# Computed Substitutions in a Minibinder Against Ribosomal Protein bS6

The target was the small ribosomal subunit protein bS6 from an unclassified member of Candidatus Cloacimonadota. In bacteria, bS6 is a component of the small subunit of the ribosome. The binder was an 81-residue minibinder.

Target sequence: MIKDYELMIMYTPKLKPEEADLANEAALNQLKEAGAEIIKTDPWGKRMLAYPIDKLQEAYYYVNYLKLDSLAVKDIQASFNINEKMIRHMFVALDSK

Starting binder sequence: SEEELNKILEIEDEKEMAEEFKKVLPKNPVIQEAIKEDPEQFSKNVEAMAKLLLSGGIKKSNVPDAINFIAIPGSPLFQHQ

Every structure and every binding outcome described here was computed; none was measured in an experiment.

## The site and the starting interface

The binder covered a largely nonpolar face of the target. Target strand residues Met8, Ile9, Met10, Trp44, Met48, Tyr61, Val63 and Val92 supplied much of it, and a target loop added Leu49, Ala50 and Tyr51. Charge was sparser, with Arg47 and Arg88 the main positive groups in contact.

The binder's helix 5 lay at the center. Its Phe69 sat among target Met8, Ile9, Met10, Tyr61 and Val63. Its Asn68 used its side chain to hydrogen-bond the backbone of target Ala50 and Tyr51, while its own backbone bonded to Tyr61. Its Asp65 formed a salt bridge with target Arg88. Around this core, binder Val30 and Ile31 met the target loop, Ile72 covered Trp44 and Tyr61, and the C-terminal loop ran past Met8, Val63 and Glu6.

Each variant below was compared with the template, meaning the best design up to that point.

## L77M

The binder bearing L77M was predicted to stick to the target about as well as the template did. Residue 77 lies in the binder's C-terminal loop, where Leu77 touched target Met8 and Val63. Met77 kept only the Val63 contact. Both side chains are nonpolar and similar in size, which may be why so little changed. The template stayed as it was.

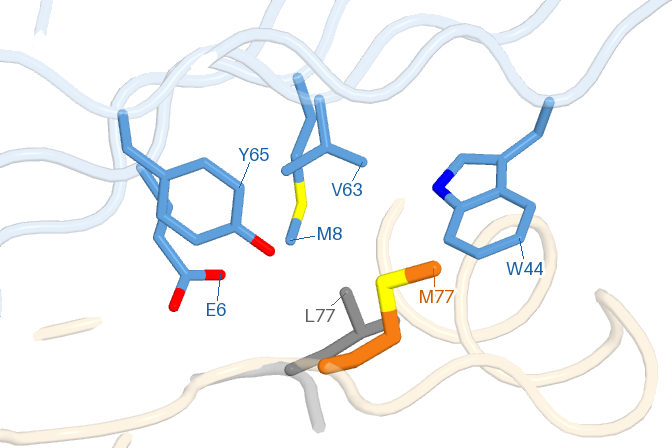
Close-up of L77M with target residues Glu6, Met8, Trp44, Val63 and Tyr65; the old side chain is gray, the new one orange and the target's residues blue. Here and below, any dashes link polar atoms that lie close in one sampled model; the text counts only contacts that most of the models share.

## V30N, I72L, F78L and H80Q

With V30N, I72L, F78L and H80Q made together, binding to the target was predicted to be poorer. In the template, binder Val30 rested against target Met48, Leu49 and Ala50; Asn30 replaced that with a side-chain hydrogen bond to the backbone of Leu49. Leu72 kept Tyr61 but exchanged Trp44 for Arg47. Leu78 held no lasting contact, whereas Phe78 had met Met8 and Val92 and bonded to Glu6 through its own backbone. Residue 80 made only marginal contacts before and after. Lost nonpolar contact is a plausible cause, but the four substitutions cannot be separated. The template was retained.

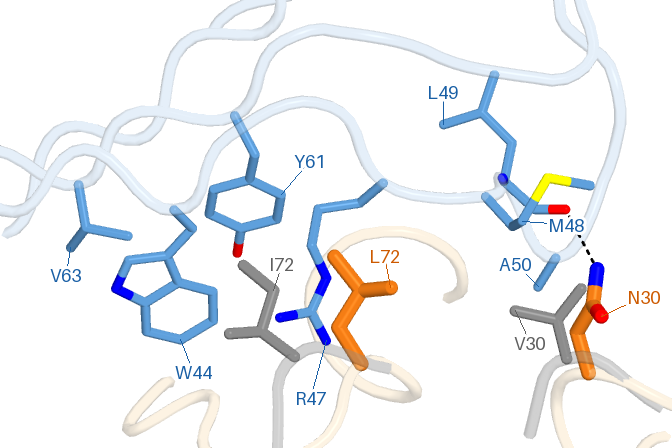
Close-up of I72L and V30N with target residues Trp44, Arg47, Met48, Leu49, Ala50, Tyr61 and Val63.

## N68W

Predicted binding verdict for N68W in the binder: worsened. Asn68, on helix 5, had bonded through its side chain to the backbone of target Ala50 and Tyr51. Trp68 reached more residues, adding Ala50, Ile53 and Arg88 to its packing contacts, but kept only the hydrogen bond to Tyr51. The bond from the residue's own backbone to Tyr61 also disappeared. The likely reason is that a bulky aromatic group could not replace the small polar side chain's hydrogen bonding. The template did not change.

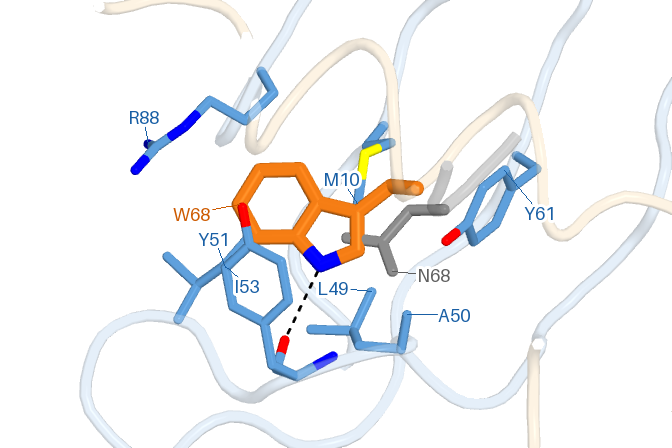
Close-up of N68W with target residues Met10, Leu49, Ala50, Tyr51, Ile53, Tyr61 and Arg88.

## I31V

In this binder, I31V was predicted not to alter binding appreciably. Ile31 sits on helix 3 and pressed against target Ala50. Val31, shorter by one carbon, made only marginal contact there. Both residues are nonpolar, and the small loss of size probably mattered little. The earlier template was kept.

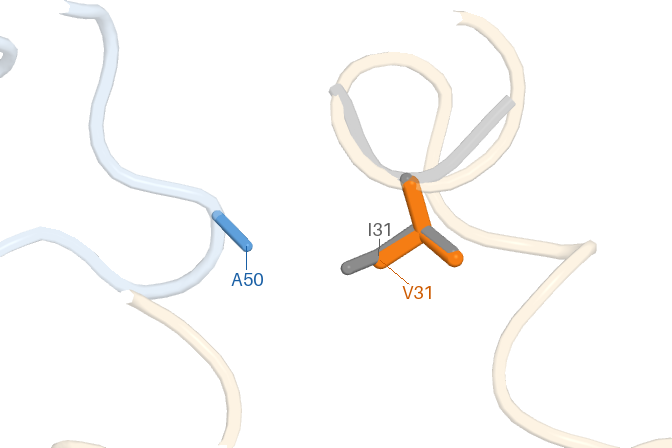
Close-up of I31V with target residue Ala50.

## E37D

As far as predicted binding to the target went, E37D was neutral. Residue 37 is on helix 3, and neither Glu37 nor Asp37 held a steady contact with the target. The substitution kept the negative charge and shortened the side chain, a mild change at a position that seemed to lie outside the working interface. The template carried on unaltered.

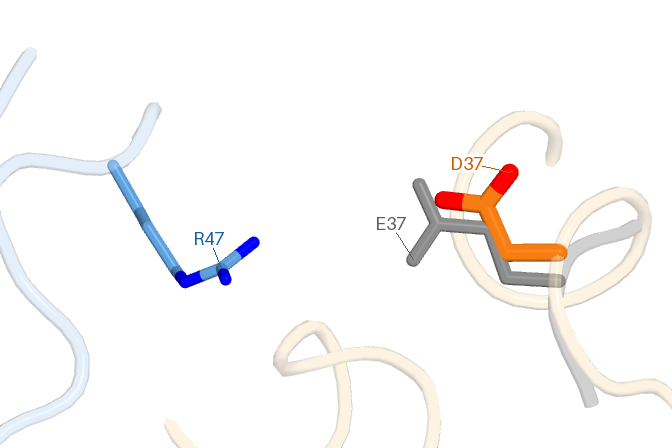
Close-up of E37D with target residue Arg47.

## L77N

The L77N variant showed essentially unchanged predicted binding to the target. This returned to the C-terminal loop position tested earlier with methionine. Leu77 had packed against target Met8 and Val63, while polar Asn77 only grazed Glu6, Met8 and Val63. Nearby, binder Gln79 lost its backbone bond to Glu6, and Pro76 gained one to Tyr65. Since a polar side chain was tolerated as well as a nonpolar one, residue 77 probably contributed little by itself. No substitution was carried forward.

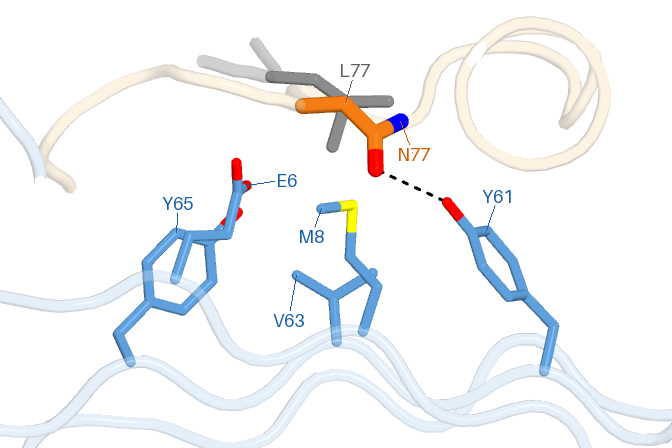
Close-up of L77N with target residues Glu6, Met8, Tyr61, Val63 and Tyr65.

## I58L

The binder bearing I58L was predicted to stick to the target about as well as the template. Ile58 belongs to a binder loop beside target Met90 and Val92, and made only slight contact with both. Leu58 stayed near Met90 alone. These side chains are equal in carbon count and both nonpolar, so a small effect was unsurprising. The template remained in place.

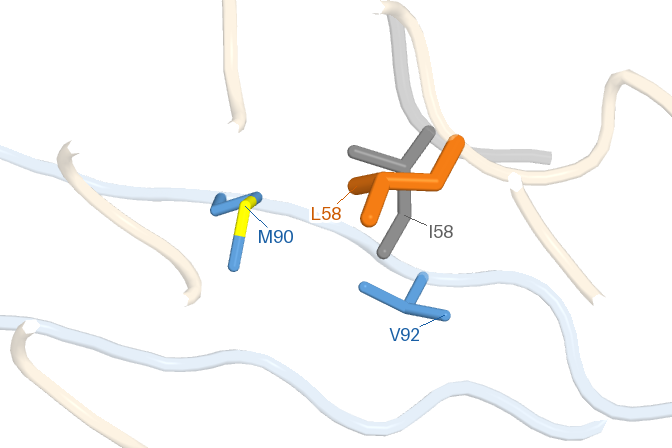
Close-up of I58L with target residues Met90 and Val92.

## A71K

With A71K made, binding to the target was predicted to be comparable. Ala71, near the end of helix 5, had no steady contact. Lys71 gained several: it lay against target Leu49 and Tyr61 and hydrogen-bonded both Tyr61 and the backbone of Met48. Yet binder Phe69 lost Ile9 and Val63 while gaining Met90, and Leu77 let go of Val63. The new polar contacts may have been offset by this weakened nonpolar packing. The template was not replaced.

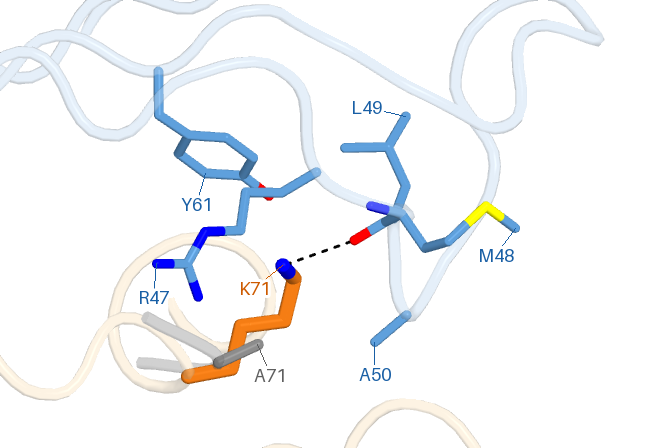
Close-up of A71K with target residues Arg47, Met48, Leu49, Ala50 and Tyr61.

## N68G

Predicted binding verdict for N68G in the binder: worsened. Glycine has no side chain, so both side-chain hydrogen bonds from Asn68 to the target backbone at Ala50 and Tyr51 vanished, along with packing on Met10, Leu49 and Tyr51. Gly68 barely met Ala50 and Tyr61. Together with N68W, this suggested that residue 68 needed asparagine's polar group as well as something to fill the space. The template still stood.

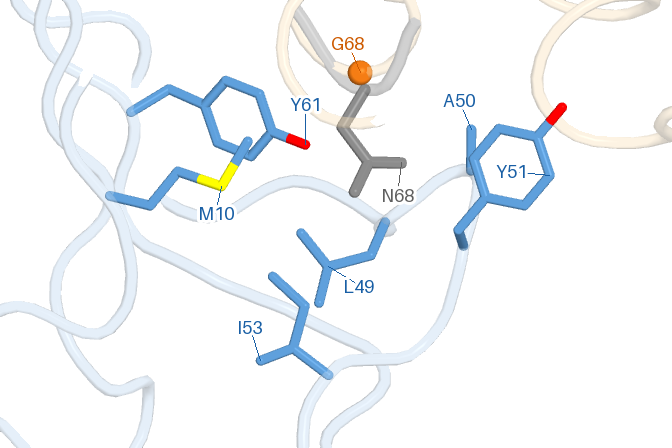
Close-up of N68G with target residues Met10, Leu49, Ala50, Tyr51, Ile53 and Tyr61.

## A66Y

In this binder, A66Y was predicted to reduce binding. Ala66, on helix 5, only skimmed target Met90. Tyr66 packed against Met90 and Val92, so the substitution added direct contact, but binder Phe69 lost its contact with target Val63. A plausible reading is that a large aromatic side chain was too bulky here and disturbed neighboring packing. The variant was set aside.

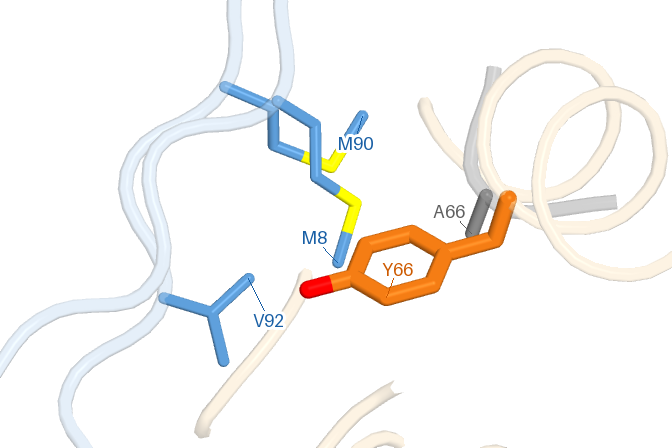
Close-up of A66Y with target residues Met8, Met90 and Val92.

## I58V

As far as predicted binding to the target went, I58V was neutral. In the same binder loop as before, Val58 settled against target Val92, where Ile58 had made only faint contact with Met90 and Val92. Like leucine at this position, valine preserved the nonpolar character, and modest differences in size appeared to be tolerated. The template was unchanged.

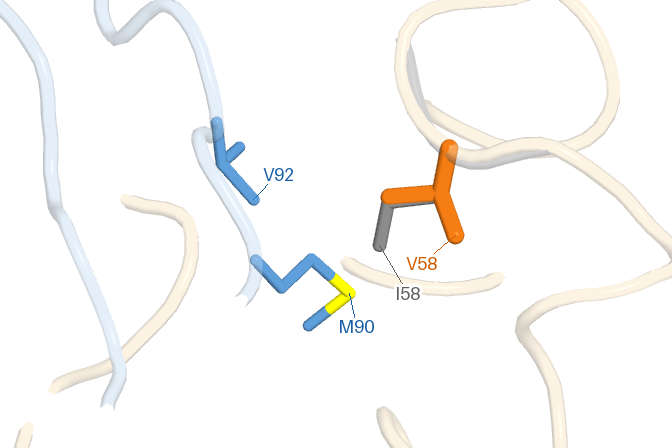
Close-up of I58V with target residues Met90 and Val92.

## I72E

The I72E variant showed improved predicted binding to the target. Ile72, just after helix 5, had covered target Trp44 and Tyr61. Glu72 kept Trp44, gave up Tyr61 and formed a salt bridge with Arg47. Elsewhere, binder Val30 lost Met48 and Leu49, while Asn62 and Asp65 gained Met90. Pairing a negative side chain with positive Arg47 probably helped make up for the lost nonpolar contact. I72E was carried forward, and the binder with Glu72 became the template.

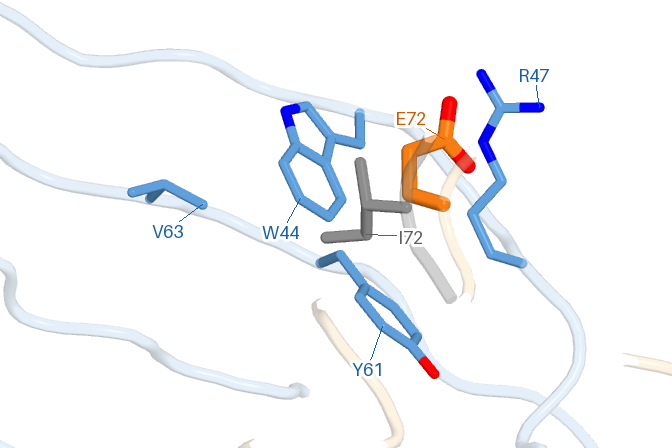
Close-up of I72E with target residues Trp44, Arg47, Tyr61 and Val63.

## L52K, P64L, A71S and E72I

The binder bearing L52K, P64L, A71S and E72I was predicted to stick to the target better than the template. On helix 4, Leu52 had touched target Leu94; Lys52 formed a salt bridge with Asp95, hydrogen-bonded the backbone of Ala93 and packed on Val92. On helix 5, Leu64 covered Tyr51 more fully than Pro64 had, and Ser71 made only light contacts. E72I restored the original isoleucine, exchanging the Arg47 salt bridge for contact with Tyr61. Binder Val30 also regained Met48 and Leu49. The new charge pair at Asp95 is a plausible contributor, but the individual effects were not isolated. All four substitutions entered the template.

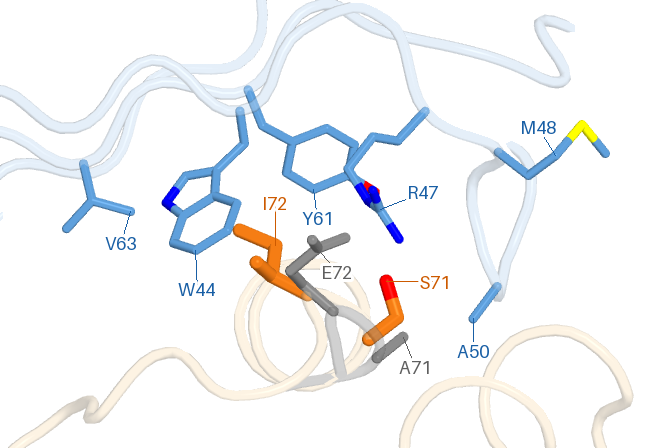
Close-up of E72I and A71S with target residues Trp44, Arg47, Met48, Ala50, Tyr61 and Val63.

## Q41K, N68D, F69W and I72L

With Q41K, N68D, F69W and I72L made together, binding to the target was predicted to be far poorer. The modeled complex was too uncertain for any new contacts to be read. What was put at risk is clearer: Asn68 had supplied hydrogen bonds to the target loop, Phe69 had filled the nonpolar center, and Ile72 had covered Trp44 and Tyr61. Gln41, on helix 4, had no steady contact. Altering two central residues at once, one by charge and one by size, may explain the large loss, but no single substitution can be blamed. The template was left intact.

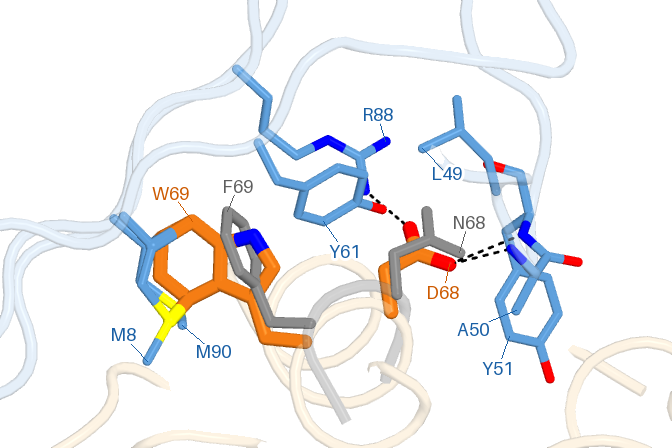
Close-up of N68D and F69W with target residues Met8, Leu49, Ala50, Tyr51, Tyr61, Arg88 and Met90.

## H80S

Predicted binding verdict for H80S in the binder: worsened. In the current template, His80 of the C-terminal loop packed on target Asp4, Leu94 and Asp95, and its side chain hydrogen-bonded the backbone of Leu94 and Asp95. Ser80 scarcely reached Asp95. Serine is polar but much smaller, so its short side chain probably could not span the same area. His80 was retained.

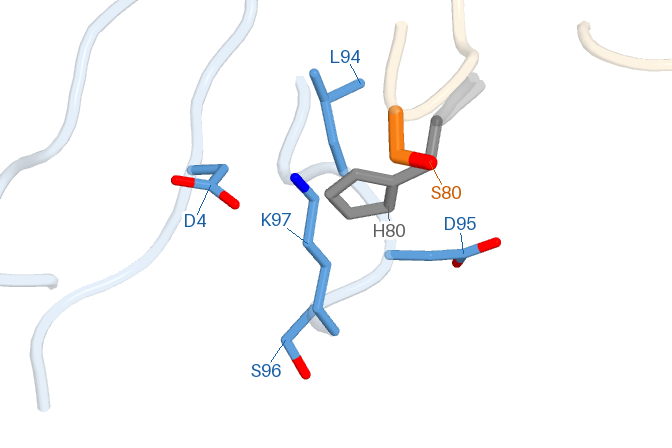
Close-up of H80S with target residues Asp4, Leu94, Asp95, Ser96 and Lys97.

## N62D

In this binder, N62D was predicted not to alter binding appreciably. Residue 62 lies in the loop before helix 5 and made only a glancing contact with target Met90, whether asparagine or aspartate. The substitution added a negative charge at similar size, but with no charged partner in contact it had little to act on. The template was maintained.

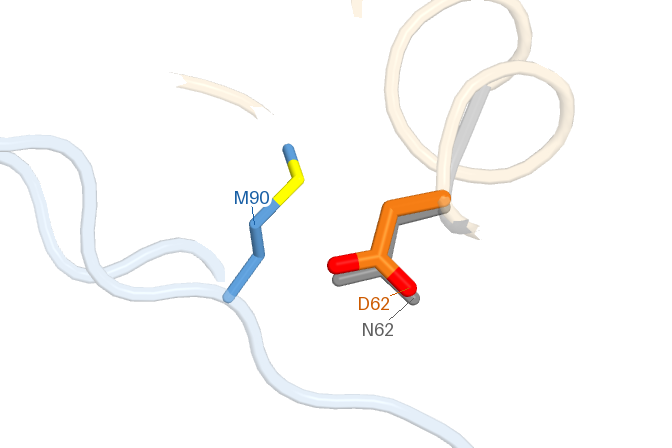
Close-up of N62D with target residue Met90.

## I70L

As far as predicted binding to the target went, I70L was beneficial. Residue 70 is on helix 5 but had no steady target contact as either isoleucine or leucine. The listed changes were losses: binder Asp65 no longer met Met10, and Asn68 no longer packed on Tyr61. The contacts therefore do not explain the gain. I70L was carried forward into the template.

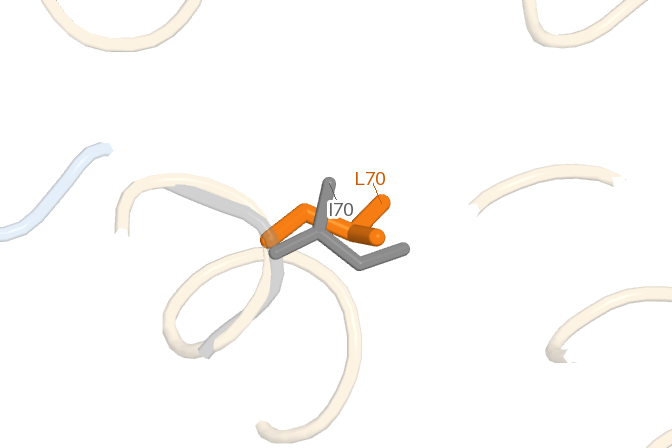
Close-up of I70L, with no target residue close enough to be drawn.

## D65A

The D65A variant showed reduced predicted binding to the target. Asp65, on helix 5, had packed against target Arg88 and formed a salt bridge with it. Ala65 still touched Arg88 and added Met90, but had no charge to offer. Binder Asn68 also lost its backbone bond to Tyr61, and Pro73 lost Arg47. Removing the negative partner of Arg88 is the likeliest reason. Asp65 was kept.

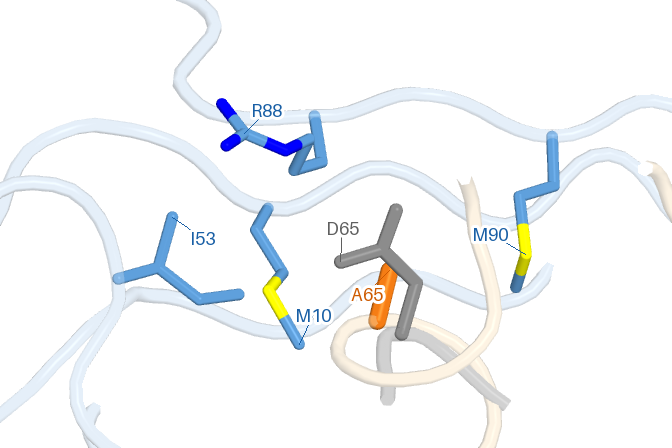
Close-up of D65A with target residues Met10, Ile53, Arg88 and Met90.

## The final design

The best design carried L52K, P64L, I70L and A71S relative to the start, and its predicted binding was far better.

Final binder sequence: SEEELNKILEIEDEKEMAEEFKKVLPKNPVIQEAIKEDPEQFSKNVEAMAKKLLSGGIKKSNVLDAINFLSIPGSPLFQHQ

Its modeled interface was confident. Phe69 and Asn68 kept their central roles, Asp65 still paired with target Arg88, and Lys52 paired with Asp95. Leu64 covered Tyr51, and His80 held the Leu94 to Ser96 stretch.

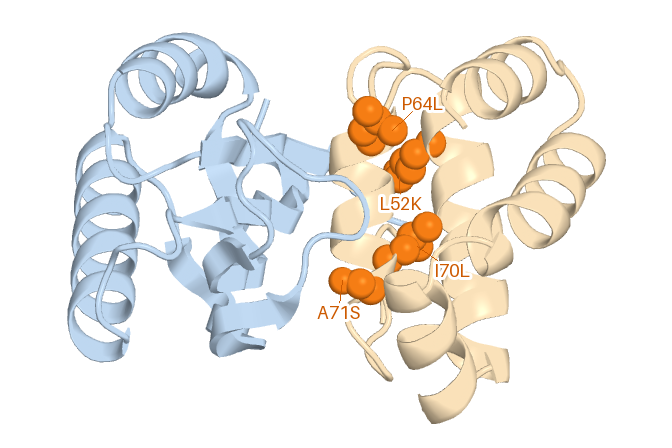
The whole final complex, with the target pale blue, the binder pale orange and the side chains that differ from the start shown as orange spheres.

## What this target wants from a binder

The predictions favored a nonpolar center bordered by a few well-placed polar and charged groups. Phe69 filled that center among target Met8, Ile9, Met10, Tyr61 and Val63. Its only replacement, tryptophan, came within a group that fared far worse, so keeping phenylalanine is prudent rather than proven.

Position 68 gave the most consistent lesson. Asparagine bonded to the target backbone at Ala50 and Tyr51; tryptophan and glycine each lowered predicted binding alone, and aspartate appeared in the group with the large loss. A side chain of moderate size that can hydrogen-bond is favored there.

Charge helped where it met its opposite. Asp65 suited Arg88, and removing it was unfavorable. Lys52 suited Asp95, though its benefit was never separated from its companions. At position 72, glutamate facing Arg47 was favorable alone, yet isoleucine returned within a better group, so either may serve; leucine appeared only in groups that did worse. His80 was favored over the much smaller serine.

Bulk at position 66 is best avoided, since tyrosine gained contacts but lowered predicted binding. Added contacts were no guarantee at position 71 either, where lysine changed little. Positions 31, 37, 58, 62 and 77 tolerated the changes tried, and so offer freedom more than leverage. Leucine at position 70 was favored for reasons the contacts do not reveal.